A tryptophan on a surface loop is the landmark of this site on an SMI1/KNR4 family protein from Flavobacteriales. Nearby lie a second tryptophan, several histidines and an acidic patch. Every structure and effect described here is a prediction, and none rests on a binding measurement.

Target sequence: MNHGEINKEVTERLKQIYAPYFDSEYLDQNLEVPRIYTDNVQKLDVGDLYSLSRALSNTESWTKMFDDEFLERRDANQLTKNDKLFLVIGEWGSHHEFLLCCDKSSEDFAKIFDFNDAHPWCGHHNEVEWADFREFLKEDFKIDLE

Starting design, a 72-residue minibinder: GRTITFEMYRGGKDLTATVDVTETEDYYILDYTFEDDNGVVATATVEVPKVYNPSEDEIKSAARHIYKEAVA

Computed backbone of the complex, before any changes:
């Protein structure tokens, strides 16, 4: 399967994960997994980064942790591009997830967030930390993509 | 007290992190020092209520965030 076919498959799987929460037209128009991530992650041997299959599995688990919040906002017609349609692409240590923004309508599309909500003694975050997957790998994994 | 030493790569730098752990009546005091080849780049002190009882892995995991805040 070529990179374009892989990207389409991952994007369609991610749409299925968000389908309980978002209008199908919104997802069809706006959800896209960045190519720089799907074209490169499988050839990286980095323990803190998930395989594509594991990223999808972890994203499904992650969205279910916030199921009530998503459904409440859906029922109130308050879902917005500020929800970012994240793909969970990895974790660092016990309590940090790396979230890739997959919403093309968002100003943060393709940016990576540092999400930490498990250690109240060291701070809480859901913030943009890296401008894209290339910067993420270079700055925090010492990997230069070609 | 005990000392934990480990290597990390953060913000484009190879760092050696040292954490001195001091126990008090109500807290663990974590004193982080981050060094590169030129010496100390950053330090931070974190007071952790004993109810959280952080493991060595949790103390190491937190270092990436603590470093970011210390150099900001």
């Amino acid at each position: 399967m070529n990179h374009g076919e892989i990207n389409k498959e991952v994007t369609e799987r991610l749409k299925q994960i968000y389908a309980p929460y978002f209008d199908s037209e919104y997802l069809d128009q706006n959800l896209e997994v960045p190519r720089i991530y799907t074209d490169n992650v499988q050839k990286l041997d980095v323990g803190d980064l998930y395989s594509l299959s594991r990223a999808l599995s972890n994203t499904e688990s992650w969205t279910k942790m916030f199921d009530d919040e998503f459904l409440e906002r859906r029922d109130a017609n308050q879902l917005t591009k500020n929800d970012k349609l994240f793909l969970v692409i990895g974790e660092w240590g016990s309590h940090h997830e790396f979230l890739l923004c997959c919403d093309k309508s968002s100003e943060d599309f393709a940016k990576i967030f540092d999400f930490n909500d498990a250690h109240p003694w060291c701070g809480h975050h859901n913030e943009v930390e890296w401008a894209d997957f290339r910067e993420f790998l270079k700055e925090d994994f010492k990997i230069d993509l070609e | 007290g005990r000392t934990i030493t480990f290597e990390m790569y953060r913000g484009g730098k190879d760092l050696t992190a040292t954490v001195d752990v001091t126990e008090t009546e109500d807290y663990y005091i974590l004193d982080y020092t981050f060094e590169d080849d030129n010496g100390v780049v950053a330090t931070a002190t974190v007071e952790v209520p004993k109810v959280y009882n952080p493991s060595e892995d949790e103390i190491k995991s937190a270092a990436r965030h603590i470093y970011k805040e210390a150099v900001a």

The loop tryptophan is the target's W121, covered by the binder's L30, V46, V48, Y52, P54 and A62. The binder's first strand and the following loop meet target residues 139 to 142, while its helix runs past the target's W92, S94 and H119. Mutations are always in the binder, and each mutant is built on the best design so far.

Through R10Y and H65Q, the binder's predicted affinity falls. In the starting design, R10 on the first strand forms salt bridges with the target's E129 and D140, and H65 on the helix packs against target H125 and hydrogen-bonds to the backbone of C122. The mutant has no reliable pose. Losing a positive charge beside acidic residues is a plausible cause, though either mutation could be responsible.

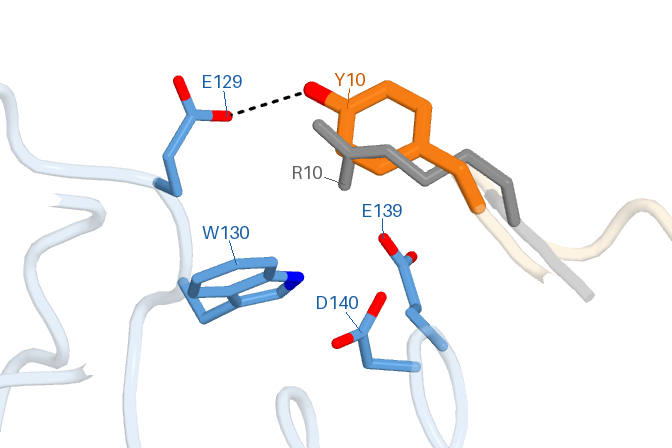
R10Y near target E129, W130, E139 and D140, with the old side chain in gray, the new one in orange and target residues in blue. Dashes in these pictures mark polar contacts in a single prediction; some don't hold up in repeat predictions, and the text doesn't count them.

Relative to the starting design, the R10Q and L30F mutant is predicted to bind worse. Glutamine can hydrogen-bond but lacks arginine's charge, and phenylalanine puts a larger ring on the third strand, where L30 rests against target W121. The placement is again uncertain, so the new contacts cannot be read.

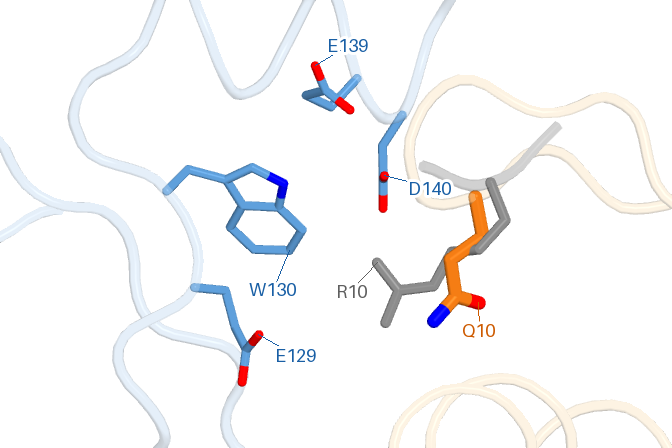
R10Q beside target E129, W130, E139 and D140.

According to the prediction, the R10N and Y52W mutant binds far worse than the starting design. Asparagine is short and neutral, and tryptophan enlarges a loop residue that packs against the target's P120 and W121. Lost charge and crowding are both possible explanations, but no dependable pose emerges to separate them.

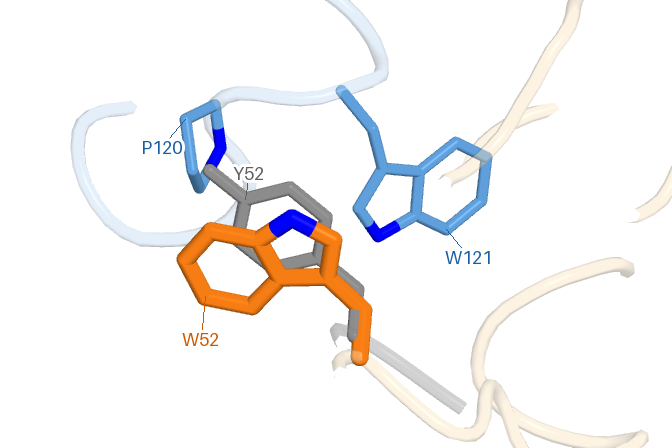
Y52W laid onto the earlier design's pose, with target P120 and W121.

In silico, R64K improves affinity over the starting design. On the helix, R64 lies against target W92 and pairs with D140. Lysine does the same, and also touches H96 and hydrogen-bonds to the D140 backbone. Elsewhere, binder M8 reaches W92 and D57 bonds to the backbone of target S94, although some contacts lapse, including R10's bridge to E129. The slimmer side chain may let the helix settle more comfortably. R64K is carried forward.

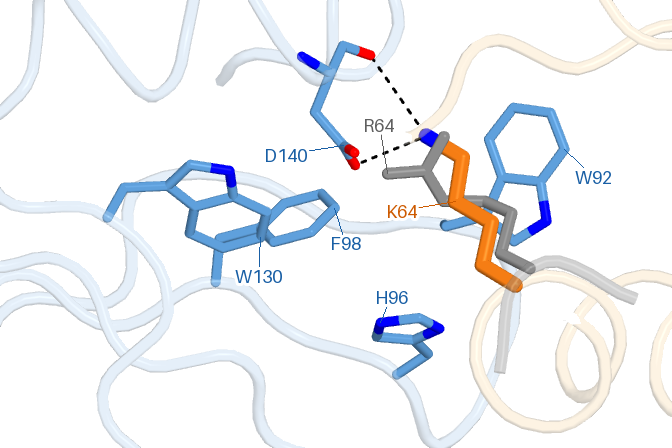
R64K among target W92, H96, F98, W130 and D140.

For binding to the target, G11M with V48A is predicted to be beneficial. Loop residue 11 keeps its backbone hydrogen bond with target E139 and gains one to D140, while binder R10 regains E129 and lets go of D114. On the fourth strand, the smaller A48 still touches target W121. Methionine may steady a loop that glycine leaves flexible, but neither mutation is tested alone. Both join R64K in the best design so far.

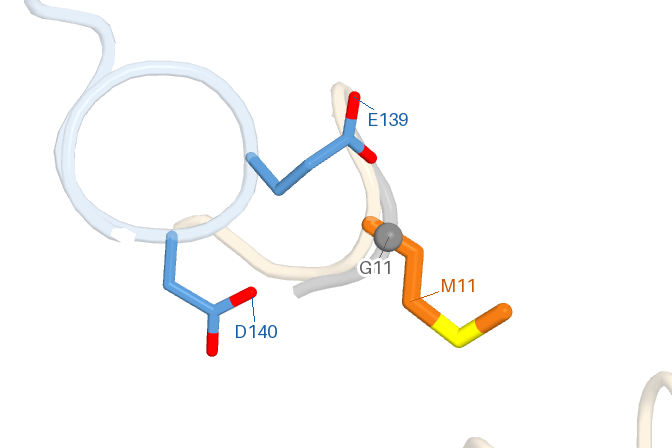
G11M next to target E139 and D140.

S61A with K64A is expected to weaken binding greatly. Binder S61 sits against the target's G93 and makes hydrogen bonds with S94, H96 and H119, while K64 supplies a charge for D140. The alanines merely touch W92, and binder D57 loses its bonds to S94. This face of the helix appears to need polar groups as well as nonpolar contact.

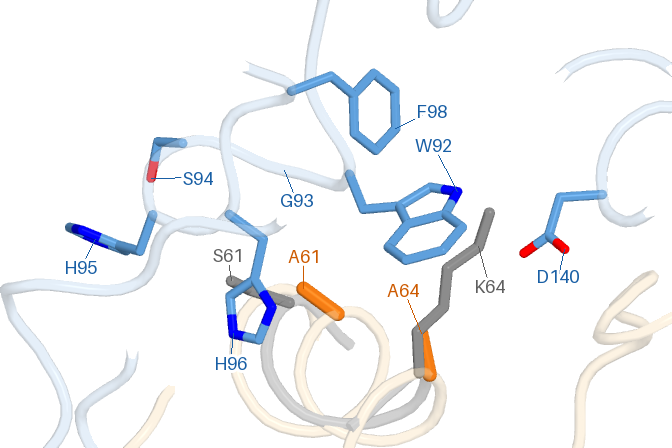
S61A and K64A facing target residues 92 to 96, F98 and D140.

With S61E and K64E, computed affinity drops sharply. E61 retains only contact with target G93, and E64 only with W92. The serine's hydrogen bonds and the lysine's salt bridge disappear, and binder E69 ends up near the similarly charged target E127. Polarity alone seems insufficient, since negative charge is a poor match for an acidic surface.

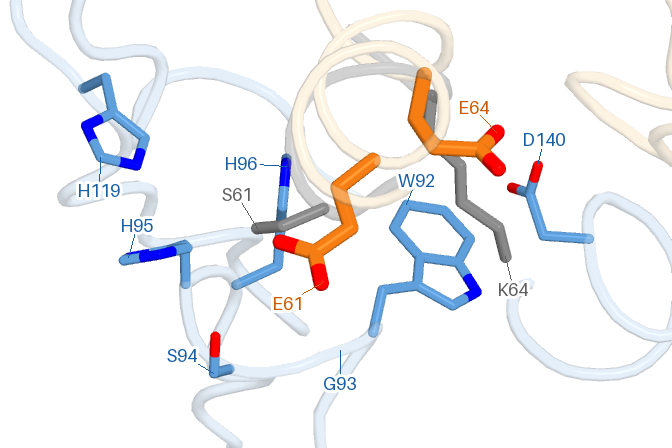
S61E and K64E with target residues 92 to 96, H119 and D140.

Compared with the best design so far, G12K with E58Q is predicted to bind far worse. Loop residue G12 bonds backbone to backbone with target E139, and helix residue E58 packs against target H119. Glycine can adopt backbone angles that lysine tolerates poorly, which might matter here, but the mutant has no trustworthy pose and E58Q may contribute.

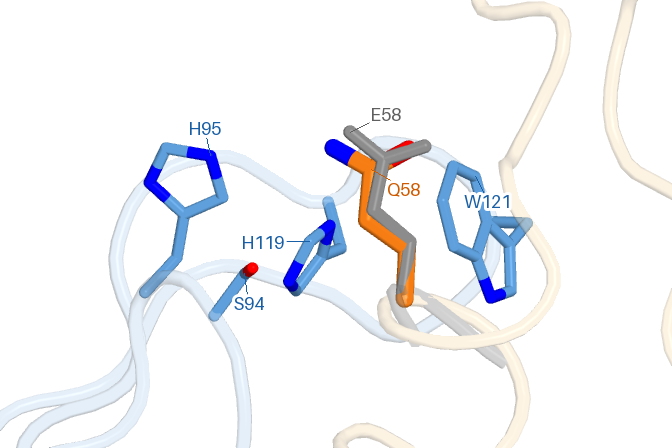
E58Q laid onto the earlier design's pose, near target S94, H95, H119 and W121.

The prediction has the K64R mutant binding worse than the best design so far. The restored arginine still pairs with target D140 and packs on W92, but it trades H96 for F98, and binder K60 loses contact with W92. Both residues are positive, so the preference for lysine, now seen in both directions, probably reflects shape.

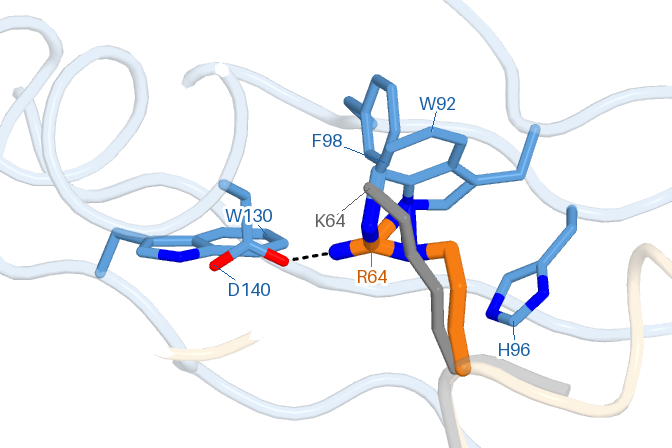
K64R among target W92, H96, F98, W130 and D140.

In silico, the affinity of the Y9F and P54R mutant is about on par with the best design so far. On the first strand, phenylalanine covers target E139, D140, F141 and K142 just as tyrosine does, suggesting that the hydroxyl is dispensable. In the loop before the helix, R54 gives up proline's contact with target W121 and finds no lasting partner. Contacts with target H119 also lapse, but gains at binder K64 and H65 may offset these losses. Neither mutation is kept.

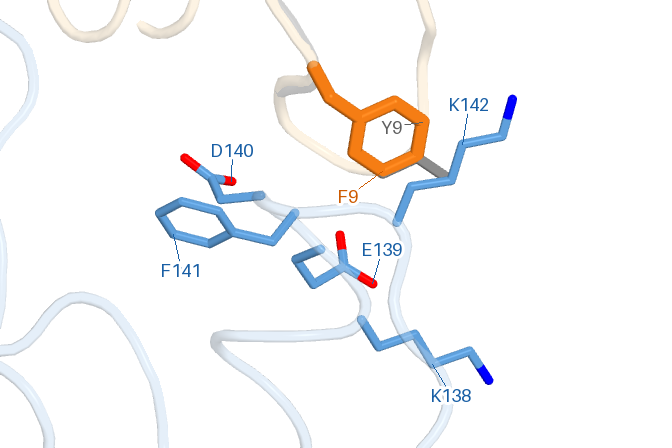
Y9F against target residues 138 to 142.

K60F with A62Y is predicted to benefit binding. F60 preserves the backbone hydrogen bond and packing that K60 makes with target W92, and extends to G93. Where A62 touches only target C122, Y62 packs against H95, N116 and H119 and hydrogen-bonds to D117 and its backbone. Binder E58 and S61 also engage H95, though S61 loses its bond to H119. The rings seem to fill available space along the helix, with tyrosine's hydroxyl suiting its polar surroundings. Their separate contributions are unknown, and both are carried forward.

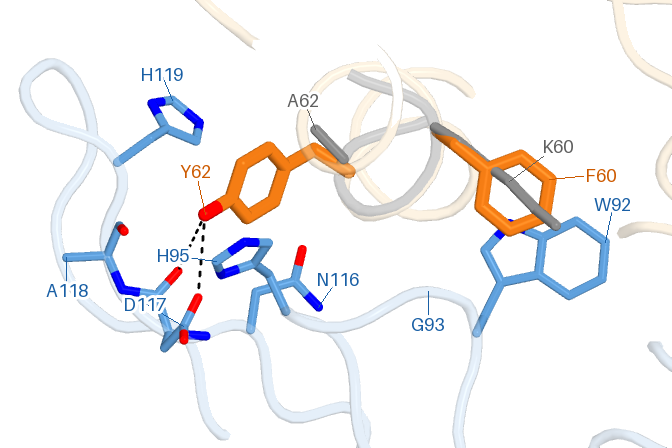
A62Y and K60F with target W92, G93, H95 and residues 116 to 119.

Y9N is expected to weaken binding severely. It removes the ring that lies across target residues 139 to 142, and the binder can no longer be placed with confidence. Since phenylalanine preserves that packing, the likely need here is a broad aromatic surface, which asparagine lacks.

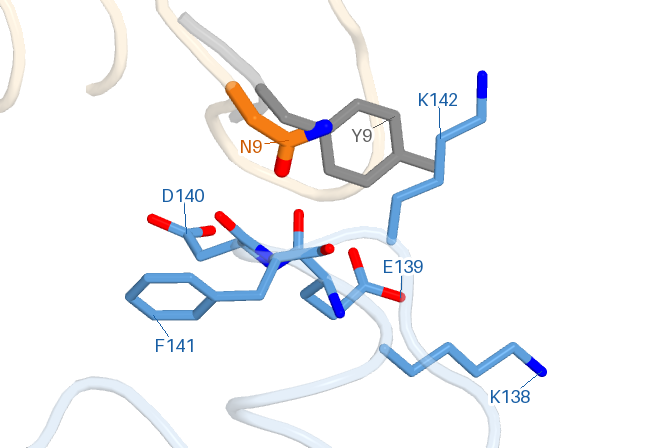
Y9N laid onto the earlier design's pose, beside target residues 138 to 142.

Through R10N and G12K, predicted affinity falls steeply. The pair removes the arginine that bridges to target E129 and D140 and replaces the glycine bonded to E139, leaving no reliable pose. Net charge is unchanged, so a positive group nearby apparently cannot stand in for the original arrangement.

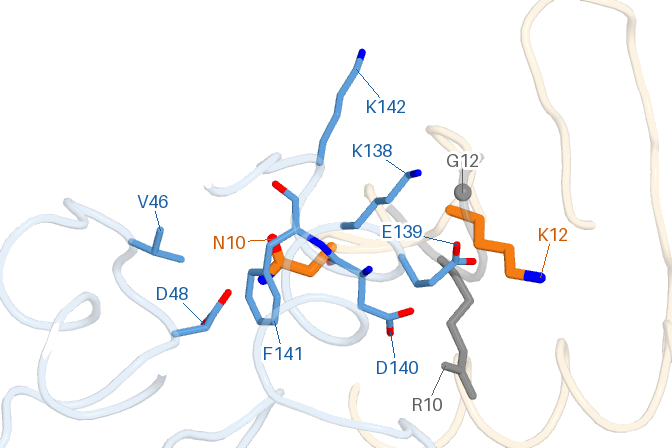
R10N and G12K laid onto the earlier design's pose, with target V46, D48 and residues 138 to 142.

Relative to the best design so far, F60M with S61T is expected to bind much worse. M60 still touches target W92 but loses the backbone bond to it and the contact with G93. T61 keeps a hydroxyl and bonds to S94 and H96, yet it loses H95, as do binder E58 and Y62. Threonine's extra methyl group or the missing ring may shift the helix.

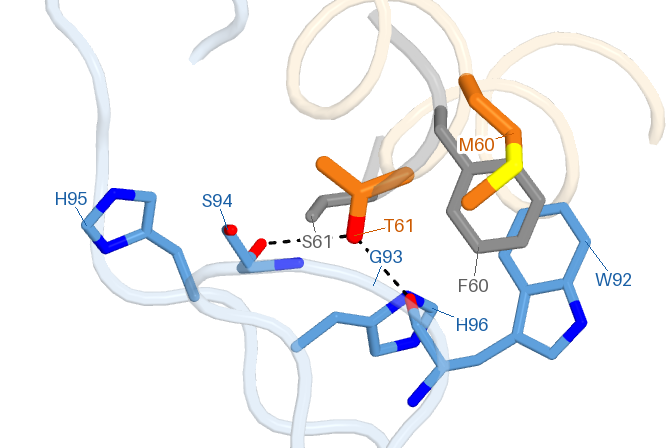
S61T and F60M along target residues 92 to 96.

According to the prediction, the R10K mutant binds far worse than the best design so far. The charge is conserved, yet a dependable pose is lost. Arginine's longer reach and broad, flat guanidinium group may be needed to engage target E129 and D140 together. The same swap that is favored at position 64 is thus costly at position 10.

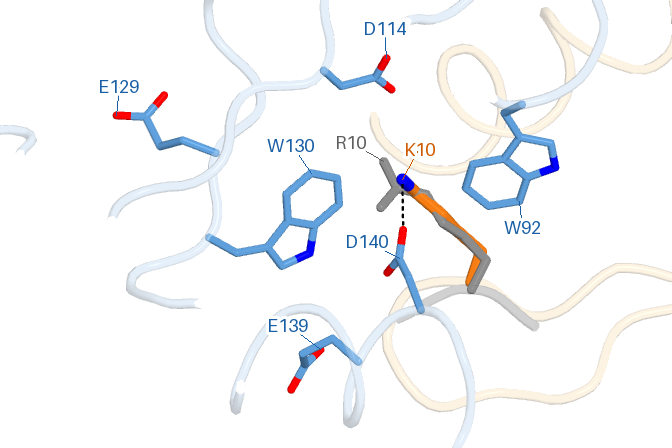
R10K near target W92, D114, E129, W130, E139 and D140.

In silico, D57H with S61L lowers affinity greatly. Early in the helix, D57 hydrogen-bonds to both the side chain and backbone of target S94, whereas H57 makes no stable contact. L61 exchanges serine's hydrogen bonds along target residues 94 to 96 for packing on W92. Bulkier side chains probably cannot reproduce this close polar fit.

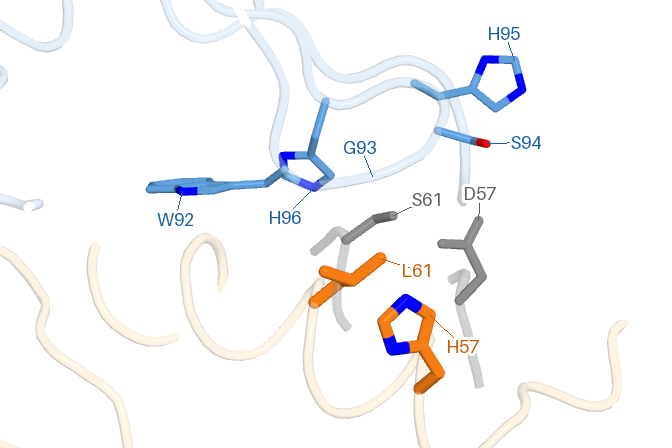
S61L and D57H facing target residues 92 to 96.

For binding, M11A with V46I is predicted to be very harmful. A11 keeps the backbone bonds to target E139 and D140, and I46 on the fourth strand packs against W121 as valine does, so the local contacts do not explain the result. The losses appear on the helix, where binder D57, F60 and S61 loosen their hold on target W92 and S94, perhaps through a shift in the binder's seating.

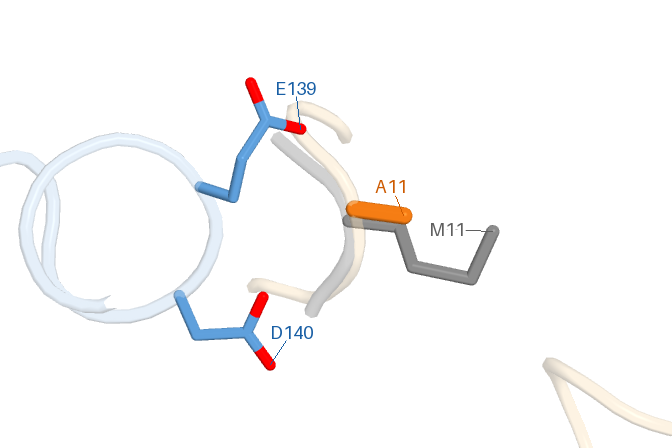
M11A beside target E139 and D140.

R10A with D57P is expected to weaken binding substantially. A10 only grazes target E139 and D140, and P57 loses aspartate's bonds to S94 and may also disturb the helix. Binder K68 picks up salt bridges with target D114 and D140, which apparently do not compensate, and F60 loses part of its contact with W92 and G93.

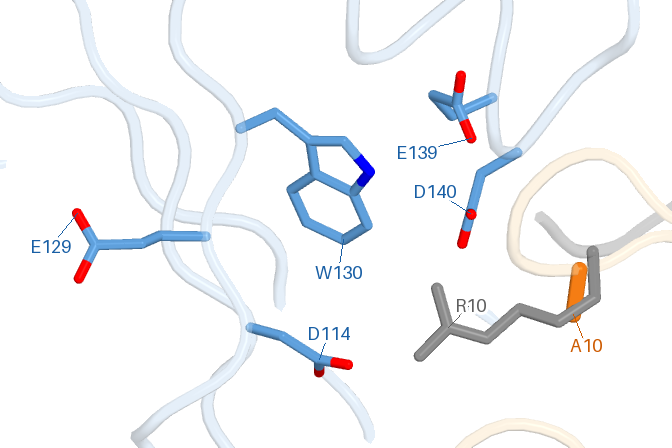
R10A near target D114, E129, W130, E139 and D140.

The best design overall carries G11M, V48A, K60F, A62Y and R64K. It is predicted to bind far better than the starting design, with a confidently modelled interface.

Final design: GRTITFEMYRMGKDLTATVDVTETEDYYILDYTFEDDNGVVATATVEAPKVYNPSEDEIFSYAKHIYKEAVA

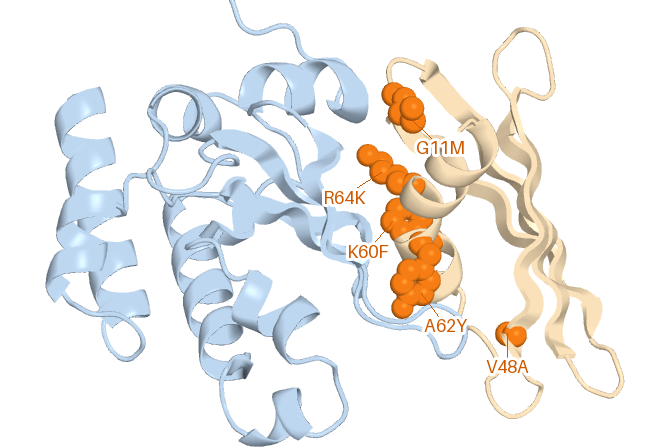
The final complex, with the target in pale blue, the binder in pale orange and the side chains that differ from the start as orange spheres.

The predictions favor a binder that meets this target's acidic patch with precisely placed positive charges: arginine at position 10 for E129 and D140, and lysine at 64 for D140 and the neighboring W92 and H96. They also favor an aromatic ring at binder position 9 across target residues 139 to 142. These preferences have the firmest support, because each is tested by a single mutation.

Paired mutations suggest the rest. On the helix, the predictions favor aspartate at 57 and a small serine at 61 for hydrogen bonds around target S94, phenylalanine at 60 against W92 and G93, and tyrosine at 62 reaching H95, D117 and H119. The binder's loop does best with methionine at 11 and glycine at 12, both bonding to target E139 through the backbone. Target W121 is best covered by modest nonpolar side chains, here L30, V46 and A48. The changes to avoid are replacing R10, even with lysine, removing the ring at 9, adding acids at 61 and 64, and crowding position 61 or the residues around the target's P120 and W121.